User: The target is Twin-arginine translocation signal domain-containing protein.

Target sequence: MYRRRFLGMTACVAGLAGCIGESDRELYFHEGDPFIGFADMDNFSGTVRIVPSCRDEAVEVSITDGQPNESIPYVREELGEECSFEISIDNEHAKSVHIRGTEYGGVGIDEDGEVTMAIEII

Starting minibinder: QPHIYLTPAEALALVERNREDERALRALFRIIYRNKYEGEGEDRERYQNAIDVLFSYLIRIEKRQ

The two are predicted to dock like this:
């Protein structure tokens, strides 16, 4: 296998046929990979509570001017693990999301506490 | 099959360059994730930062629709 020089990123991505041949393991997120992470939080300040279906403990994260005091701690413990998350902003339910074994989710929060999810596959 | 290697700095630069191109960002995500997965220590965190920035742009694109 060799690395290609390329002008931008389209050499591999635009050609799905050019990228086939990887093992099934590359279709799934691995042990240690996060399910979700904070993305665009604008200038939001408040508390985010996240309750996972796949773990015993919820997390509360304080956000100040768009800056969380910690990252979301949930990582996969096995290949392709799935998990659902209930996300609350300042004690009000805001979003329910299910993350499949092939997916990663970015959590966006606007200044009014509205949650937007961007979910992408690998 | 080709392996596309980007340093963390190159990954972030490409994300910034393509900040309004949803298809490009989705493709970059796969490349950057692969480099992060194969990376070590400090580089893993820098690749994750590029992924976080990438998803910030994806969310902004979503909000405009």
């Amino acid at each position: 296998m060799y690395r290609r020089r390329f002008l931008g990123m389209t050499a591999c991505v635009a050609g799905l046929a050019g990228c086939i041949g990887e093992s099934d393991r590359e279709l799934y997120f691995h042990e240690g990979d996060p399910f979700i992470g904070f993305a665009d939080m604008d200038n939001f300040s408040g508390t985010v509570r996240i309750v996972p279906s796949c773990r015993d403990e919820a997390v509360e994260v304080s956000i100040t001017d768009g800056q969380p005091n910690e990252s979301i701690p949930y990582v996969r413990e096995e290949l392709g693990e799935e998990c659902s998350f209930e996300i609350s902003i300042d004690n009000e339910h805001a979003k329910s999301v299910h993350i499949r074994g092939t997916e990663y989710g970015g959590v966006g929060i606007d200044e009014d506490g509205e949650v937007t999810m961007a979910i992408e596959i690998i | 099959q080709p392996h596309i290697y980007l340093t963390p700095a190159e990954a972030l630069a490409l994300v910034e360059r393509n900040r309004e191109d949803e298809r490009a960002l989705r493709a970059l995500f796969r490349i950057i994730y692969r480099n992060k997965y194969e990376g070590e220590g400090e580089d893993r965190e820098r690749y994750q930062n590029a992924i976080d920035v990438l998803f910030s742009y994806l969310i902004r694109i979503e909000k405009r629709q």

All structures and binding effects here come from computation, not experiment.

Would swapping the starting binder for N35D+I59M improve predicted binding? Asn35 has no steady contact, while Ile59, in helix 3, rests against target Asp40, Gly108, Thr116 and Ala118.

Advisor: No, a large predicted setback. The variant has no reliable docked position. Methionine may be too long for that surface, but the added charge could also be responsible.

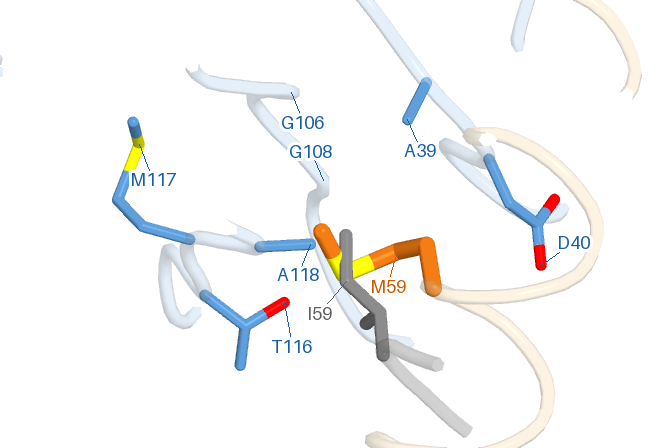
I59M near target Asp40, Gly108, Thr116 and Ala118, with the old side chain gray, the new one orange and target residues blue. Here and below, any dashes link polar atoms that lie close in one sampled model; the discussion ignores those that don't recur across predictions.

User: True or false: H3W+F55N would cost predicted binding. Binder loop residue His3 has no steady contact; Phe55 covers target Tyr104, Gly106, Ala118 and Glu120.

Advisor: True, much of it is lost, and the placement becomes uncertain. Small, polar asparagine probably cannot replace a ring lying across the target's strands, though Trp3 may contribute.

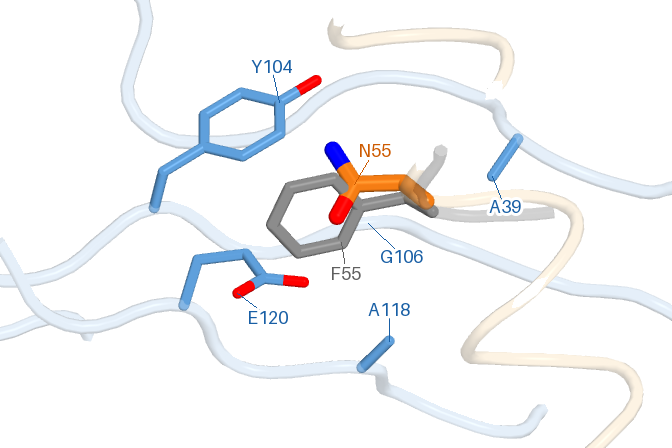
F55N near target Tyr104, Gly106, Ala118 and Glu120.

User: Report the expected outcome of N35D+K63A. Binder Asn35 lacks steady contacts, and Lys63 forms a salt bridge with target Asp40.

Advisor: Likely far weaker than the parent sequence, with no convincing complex. Both mutations make the binder more negative, which plausibly suits this acidic site poorly.

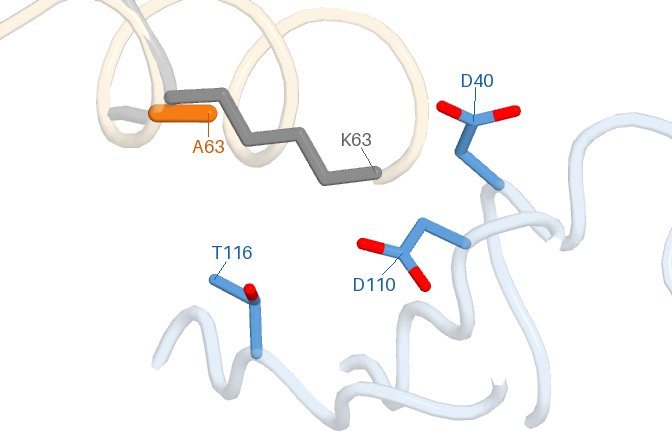
K63A laid onto the earlier pose, near target Asp40, Asp110 and Thr116.

User: Should N49H+I59V be considered a downgrade? Binder Asn49 has no steady contact; Ile59 meets target Asp40, Gly108, Thr116 and Ala118.

Advisor: No, a predicted upgrade, and it becomes the parent sequence. His49 makes no steady contact, while Val59 settles against target Ala39, Asp40, Gly106 and Gly108. Binder Ser56 leaves Asp40, but Lys63 gains a hydrogen bond to that residue's backbone. Valine may let the helix sit closer over the glycines, although neither mutation is tested alone.

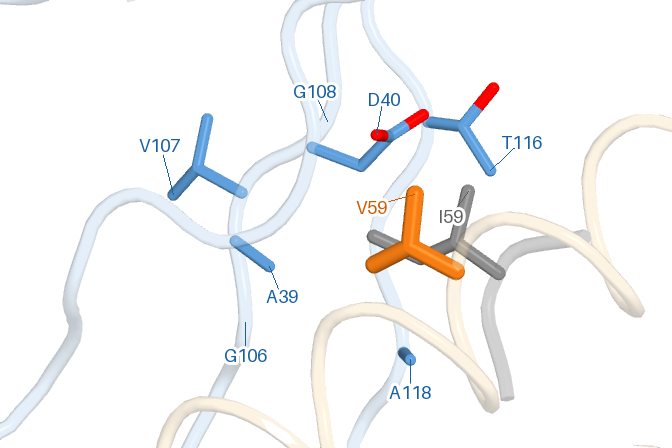
I59V near target Ala39, Asp40, Gly106 and Gly108.

User: Would R19P+F29A improve on the parent sequence? Binder Arg19 is in a loop without steady contacts; Phe29, in helix 2, touches the target's own Phe29, Glu120, Ile121 and Ile122.

Advisor: No, predicted binding falls sharply, and no dependable pose emerges. Removing the ring could leave a gap, and proline could distort the loop.

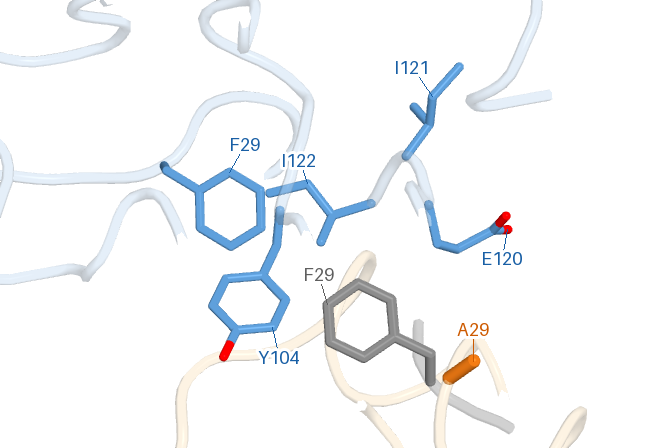
F29A laid onto the earlier pose, near target Phe29, Glu120, Ile121 and Ile122.

User: True or false: Y33F would cost binding. Binder Tyr33 contacts target Phe29 and Ile122 and hydrogen-bonds to target Asp33.

Advisor: True, the predicted loss is large. The ring still meets target Phe29 and Ile122, but the pose shifts and contact with Asp33 disappears. The hydroxyl apparently anchors helix 2 in this design.

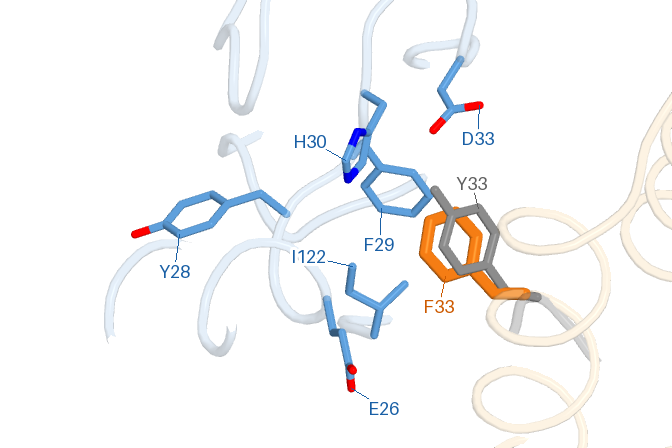
Y33F near target Phe29, Asp33 and Ile122.

User: Report the expected outcome of R26K. Binder Arg26 lies against target Glu120, forms a salt bridge with it and hydrogen-bonds to the backbone of target Ile119.

Advisor: Likely improved, so Lys26 joins the parent sequence. It keeps the Glu120 contact and salt bridge in a shifted pose but gives up the backbone bond. The contacts alone don't explain the gain.

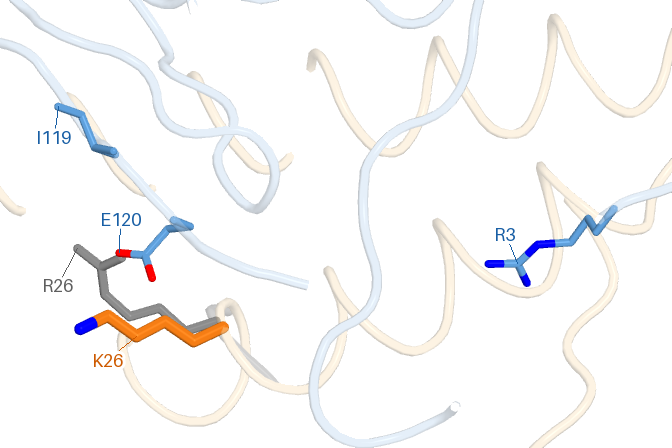
R26K near target Ile119 and Glu120.

User: Is L54I a downgrade? Binder Leu54, in helix 3, has no steady target contact.

Advisor: Yes, a predicted downgrade. Ile54 also stays off the target, yet binder Phe29 and Tyr33 lose target Phe29, and Val59 loses target Ala39, despite new contacts elsewhere. Branching near the backbone may alter how the helices fit together.

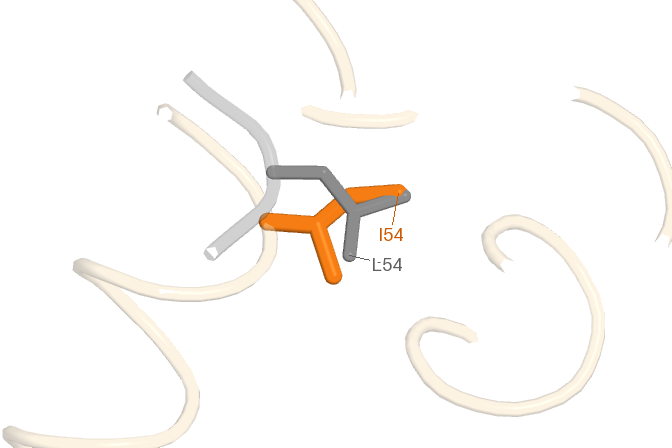
L54I, with no target residue close enough to draw.

User: Would K26R+F29A be an improvement? Binder Lys26 pairs with target Glu120, and Phe29 touches target Phe29, Glu120, Ile121 and Ile122.

Advisor: No, a predicted setback. Arg26 regains the bond to target Ile119's backbone, but Ala29 only grazes target Glu120 and Ile122. The lost hydrophobic surface is a plausible cause.

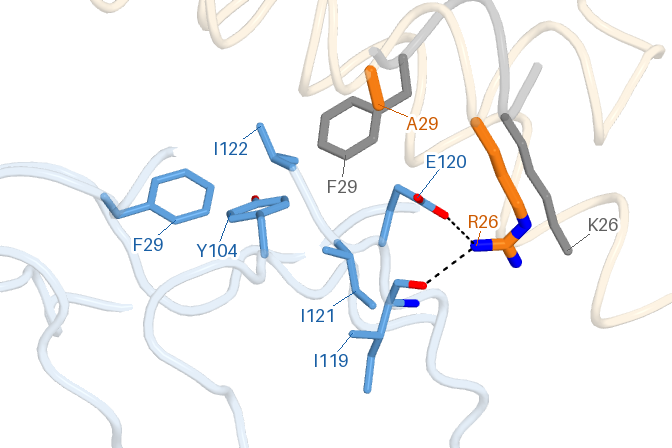
K26R+F29A near target Phe29, Ile119, Glu120, Ile121 and Ile122.

User: True or false: F29A alone, removing the binder ring that meets those same target residues, would cost binding.

Advisor: True, predicted binding drops steeply. Ala29 scarcely reaches target Ile122, and binder Arg30 loses that residue too. This parent sequence seems to need the ring, and Arg26 apparently softened its loss in the previous variant.

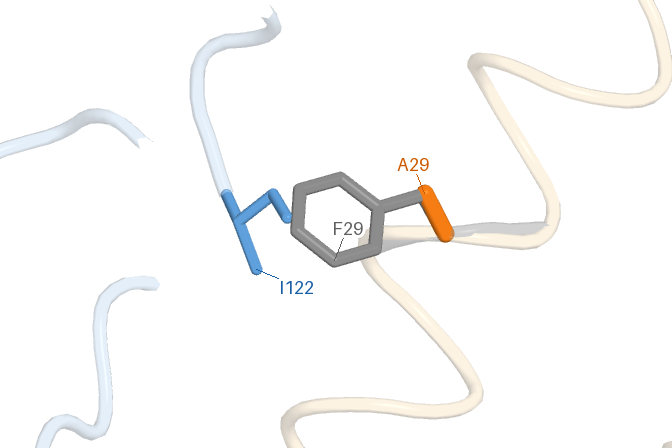
F29A near target Ile122, with the old binder laid onto the new pose.

User: Report the expected outcome of Y37F+E62R. Binder Tyr37 touches target His30, and Glu62 touches target Thr116.

Advisor: Likely comparable, so the parent sequence stays. Phe37 spreads across target Tyr28, Phe29 and His30, while Arg62 only brushes target Thr116, Met117 and Ala118. Gains around Tyr28 may be offset by losses elsewhere, including binder Lys26's salt bridge.

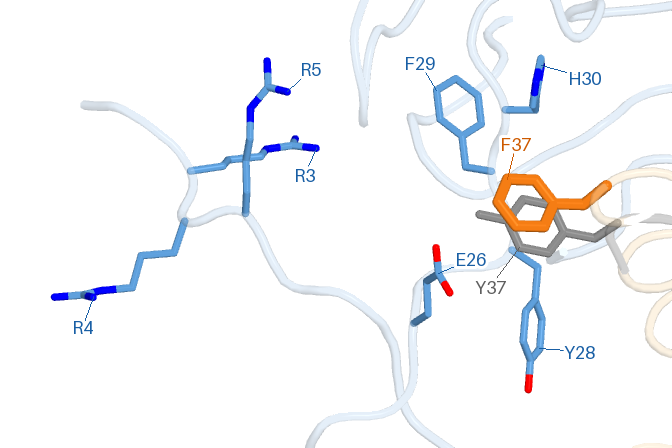
Y37F near target Tyr28, Phe29 and His30.

User: Should F29A+K36R count as a downgrade? Binder Phe29 contacts target Phe29, Glu120, Ile121 and Ile122, while Lys36 just grazes target Asp33.

Advisor: No, a predicted upgrade, and both mutations enter the parent sequence. Ala29 hardly touches the target, but Arg36 forms a salt bridge with target Asp33 and a hydrogen bond to target Tyr28's backbone. Binder Tyr33 trades Asp33 for target Tyr104, while Arg34 and Tyr37 reach Tyr28. Since F29A alone does badly, Arg36 accounts for the rescue, probably because its branched tip secures a different pose.

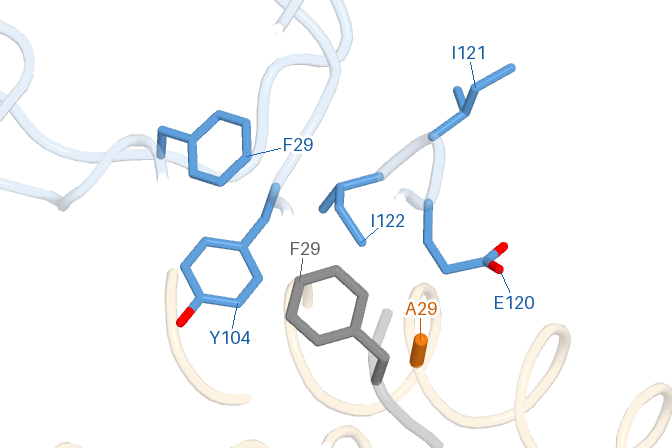
F29A near target Phe29, Tyr104, Glu120, Ile121 and Ile122.

User: Would Y37K improve things? Binder Tyr37 now lies across target Tyr28, Phe29 and His30, and its backbone hydrogen-bonds to His30.

Advisor: No, a large predicted setback. Lys37 touches only His30. Binder Arg34 gains a salt bridge to target Glu26, but it and Arg36 lose their hold on Tyr28. A flexible chain seems a poor substitute for a ring against this aromatic loop.

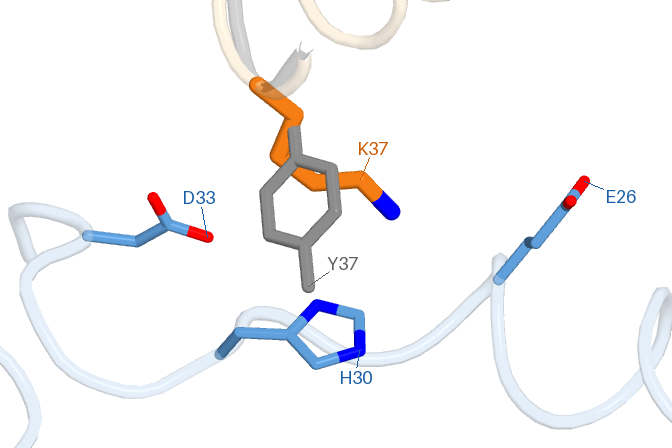
Y37K near target Glu26, His30 and Asp33, with the old binder laid onto the new pose.

User: True or false: R44L+L58F would cost binding. Binder Arg44 leans on target His30, and Leu58 on target Glu120.

Advisor: True, the predicted loss is severe, and the binder cannot be placed reliably. Phe58 may crowd the strand, or Arg44's reach and charge may be missed.

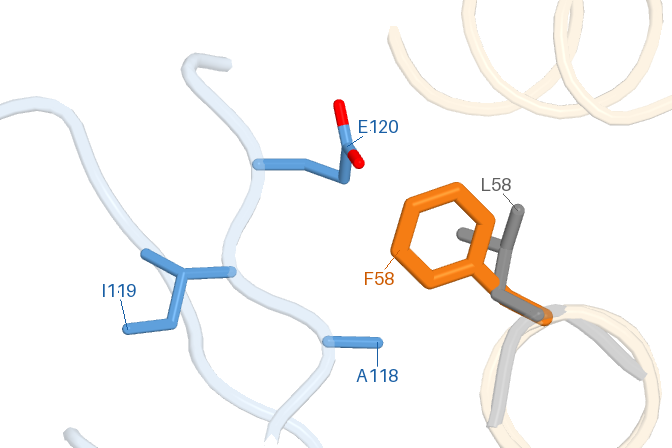
L58F laid onto the earlier pose, near target Ala118, Ile119 and Glu120.

User: Report the expected outcome of A29F+V59P. Binder Ala29 skims target Ile122; Val59 sits against target Ala39, Asp40, Gly106 and Gly108.

Advisor: Likely greatly impaired, with no trustworthy docking. Proline lacks the backbone hydrogen a helix needs and may kink helix 3, though the restored ring could also interfere.

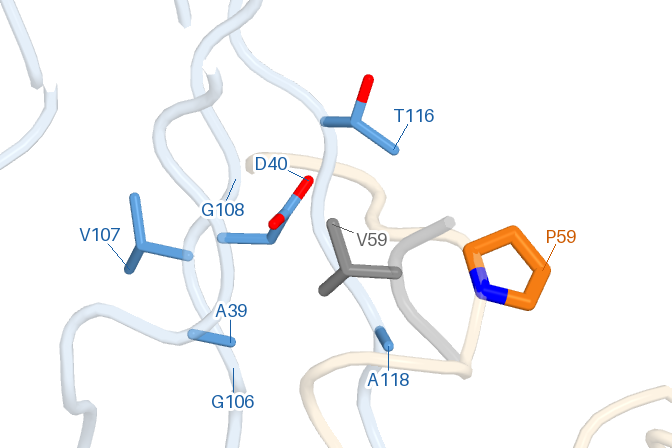
V59P laid onto the earlier pose, near target Ala39, Asp40, Gly106 and Gly108.

User: Is R34E+F55Y a downgrade? Binder Arg34 contacts target Tyr28, and Phe55 contacts target Tyr104, Ala118 and Glu120.

Advisor: Yes, a large predicted downgrade, without a well-defined complex. Glu34 may be repelled by the acidic target, or Tyr55's hydroxyl may not fit.

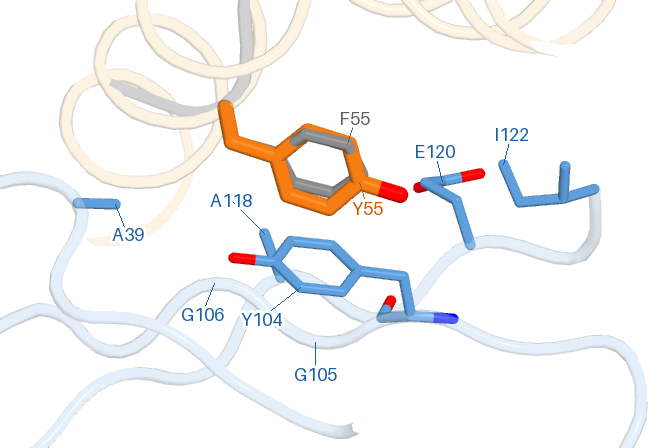
F55Y laid onto the earlier pose, near target Tyr104, Ala118 and Glu120.

User: Would K26R+A29F be an improvement? Binder Lys26 rests on target Glu120, and Ala29 skims target Ile122.

Advisor: No, predicted binding is far weaker. Arg26 bonds to target Ile119 and Glu120, and Phe29 meets target Tyr104, Glu120, Ile121 and Ile122. However, binder Tyr33 leaves Tyr104, Arg36 loses its bond to target Tyr28, and Leu58 leaves Glu120. Together, the larger side chains seem to displace the arrangement Arg36 supports.

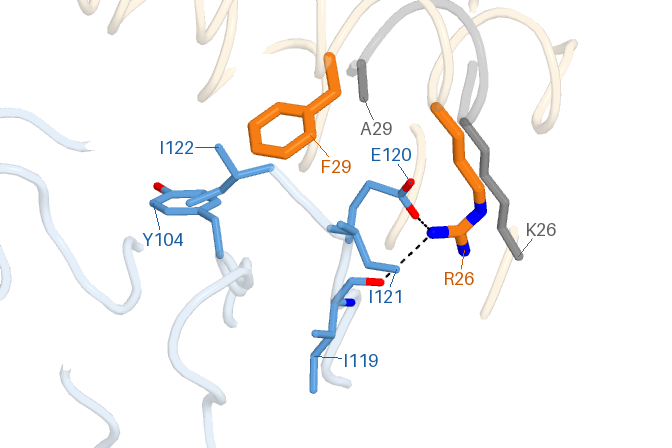
K26R+A29F near target Tyr104, Ile119, Glu120, Ile121 and Ile122.

User: Which design is best overall?

Advisor: The one carrying R26K+F29A+K36R+N49H+I59V. It is predicted to bind far better than the start, with a confidently modelled interface.

Final sequence: QPHIYLTPAEALALVERNREDERALKALARIIYRNRYEGEGEDRERYQHAIDVLFSYLVRIEKRQ

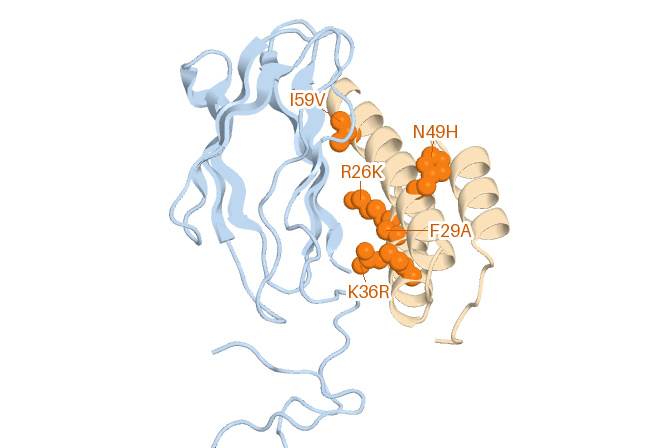
The final complex, with the target pale blue, the binder pale orange and side chains that differ from the start as orange spheres.

User: What does this target want from a binder?

Advisor: The predictions favor aromatic and compact hydrophobic side chains, bordered by positive charges that meet the target's acidic residues.

On binder helix 2, they favor Arg36 linking target Asp33 and the Tyr28 backbone, an aromatic ring at 37 against target Tyr28, Phe29 and His30, and Tyr33 among target Phe29, Tyr104 and Ile122. Lysine at 26 sits beside target Glu120. Position 29 depends on context: phenylalanine is preferred with Lys36, while alanine works alongside Arg36.

On helix 3, the best model places Phe55 over target Tyr104, Ala118 and Glu120, Leu58 against Glu120, and small Val59 over target Gly106 and Gly108. Binder Arg60 and Lys63 pair with target Asp40, and Lys63 also with target Asp42. These preferences are less certain, because they rest on paired mutations or contacts alone.

The predictions argue against removing binder Tyr33's hydroxyl, placing lysine at 37 or isoleucine at 54, and restoring Arg26 and Phe29 together once Arg36 is present. More tentatively, they disfavor added negative charge, polar groups at 55, extra bulk at 58 or 59, and proline within helix 3.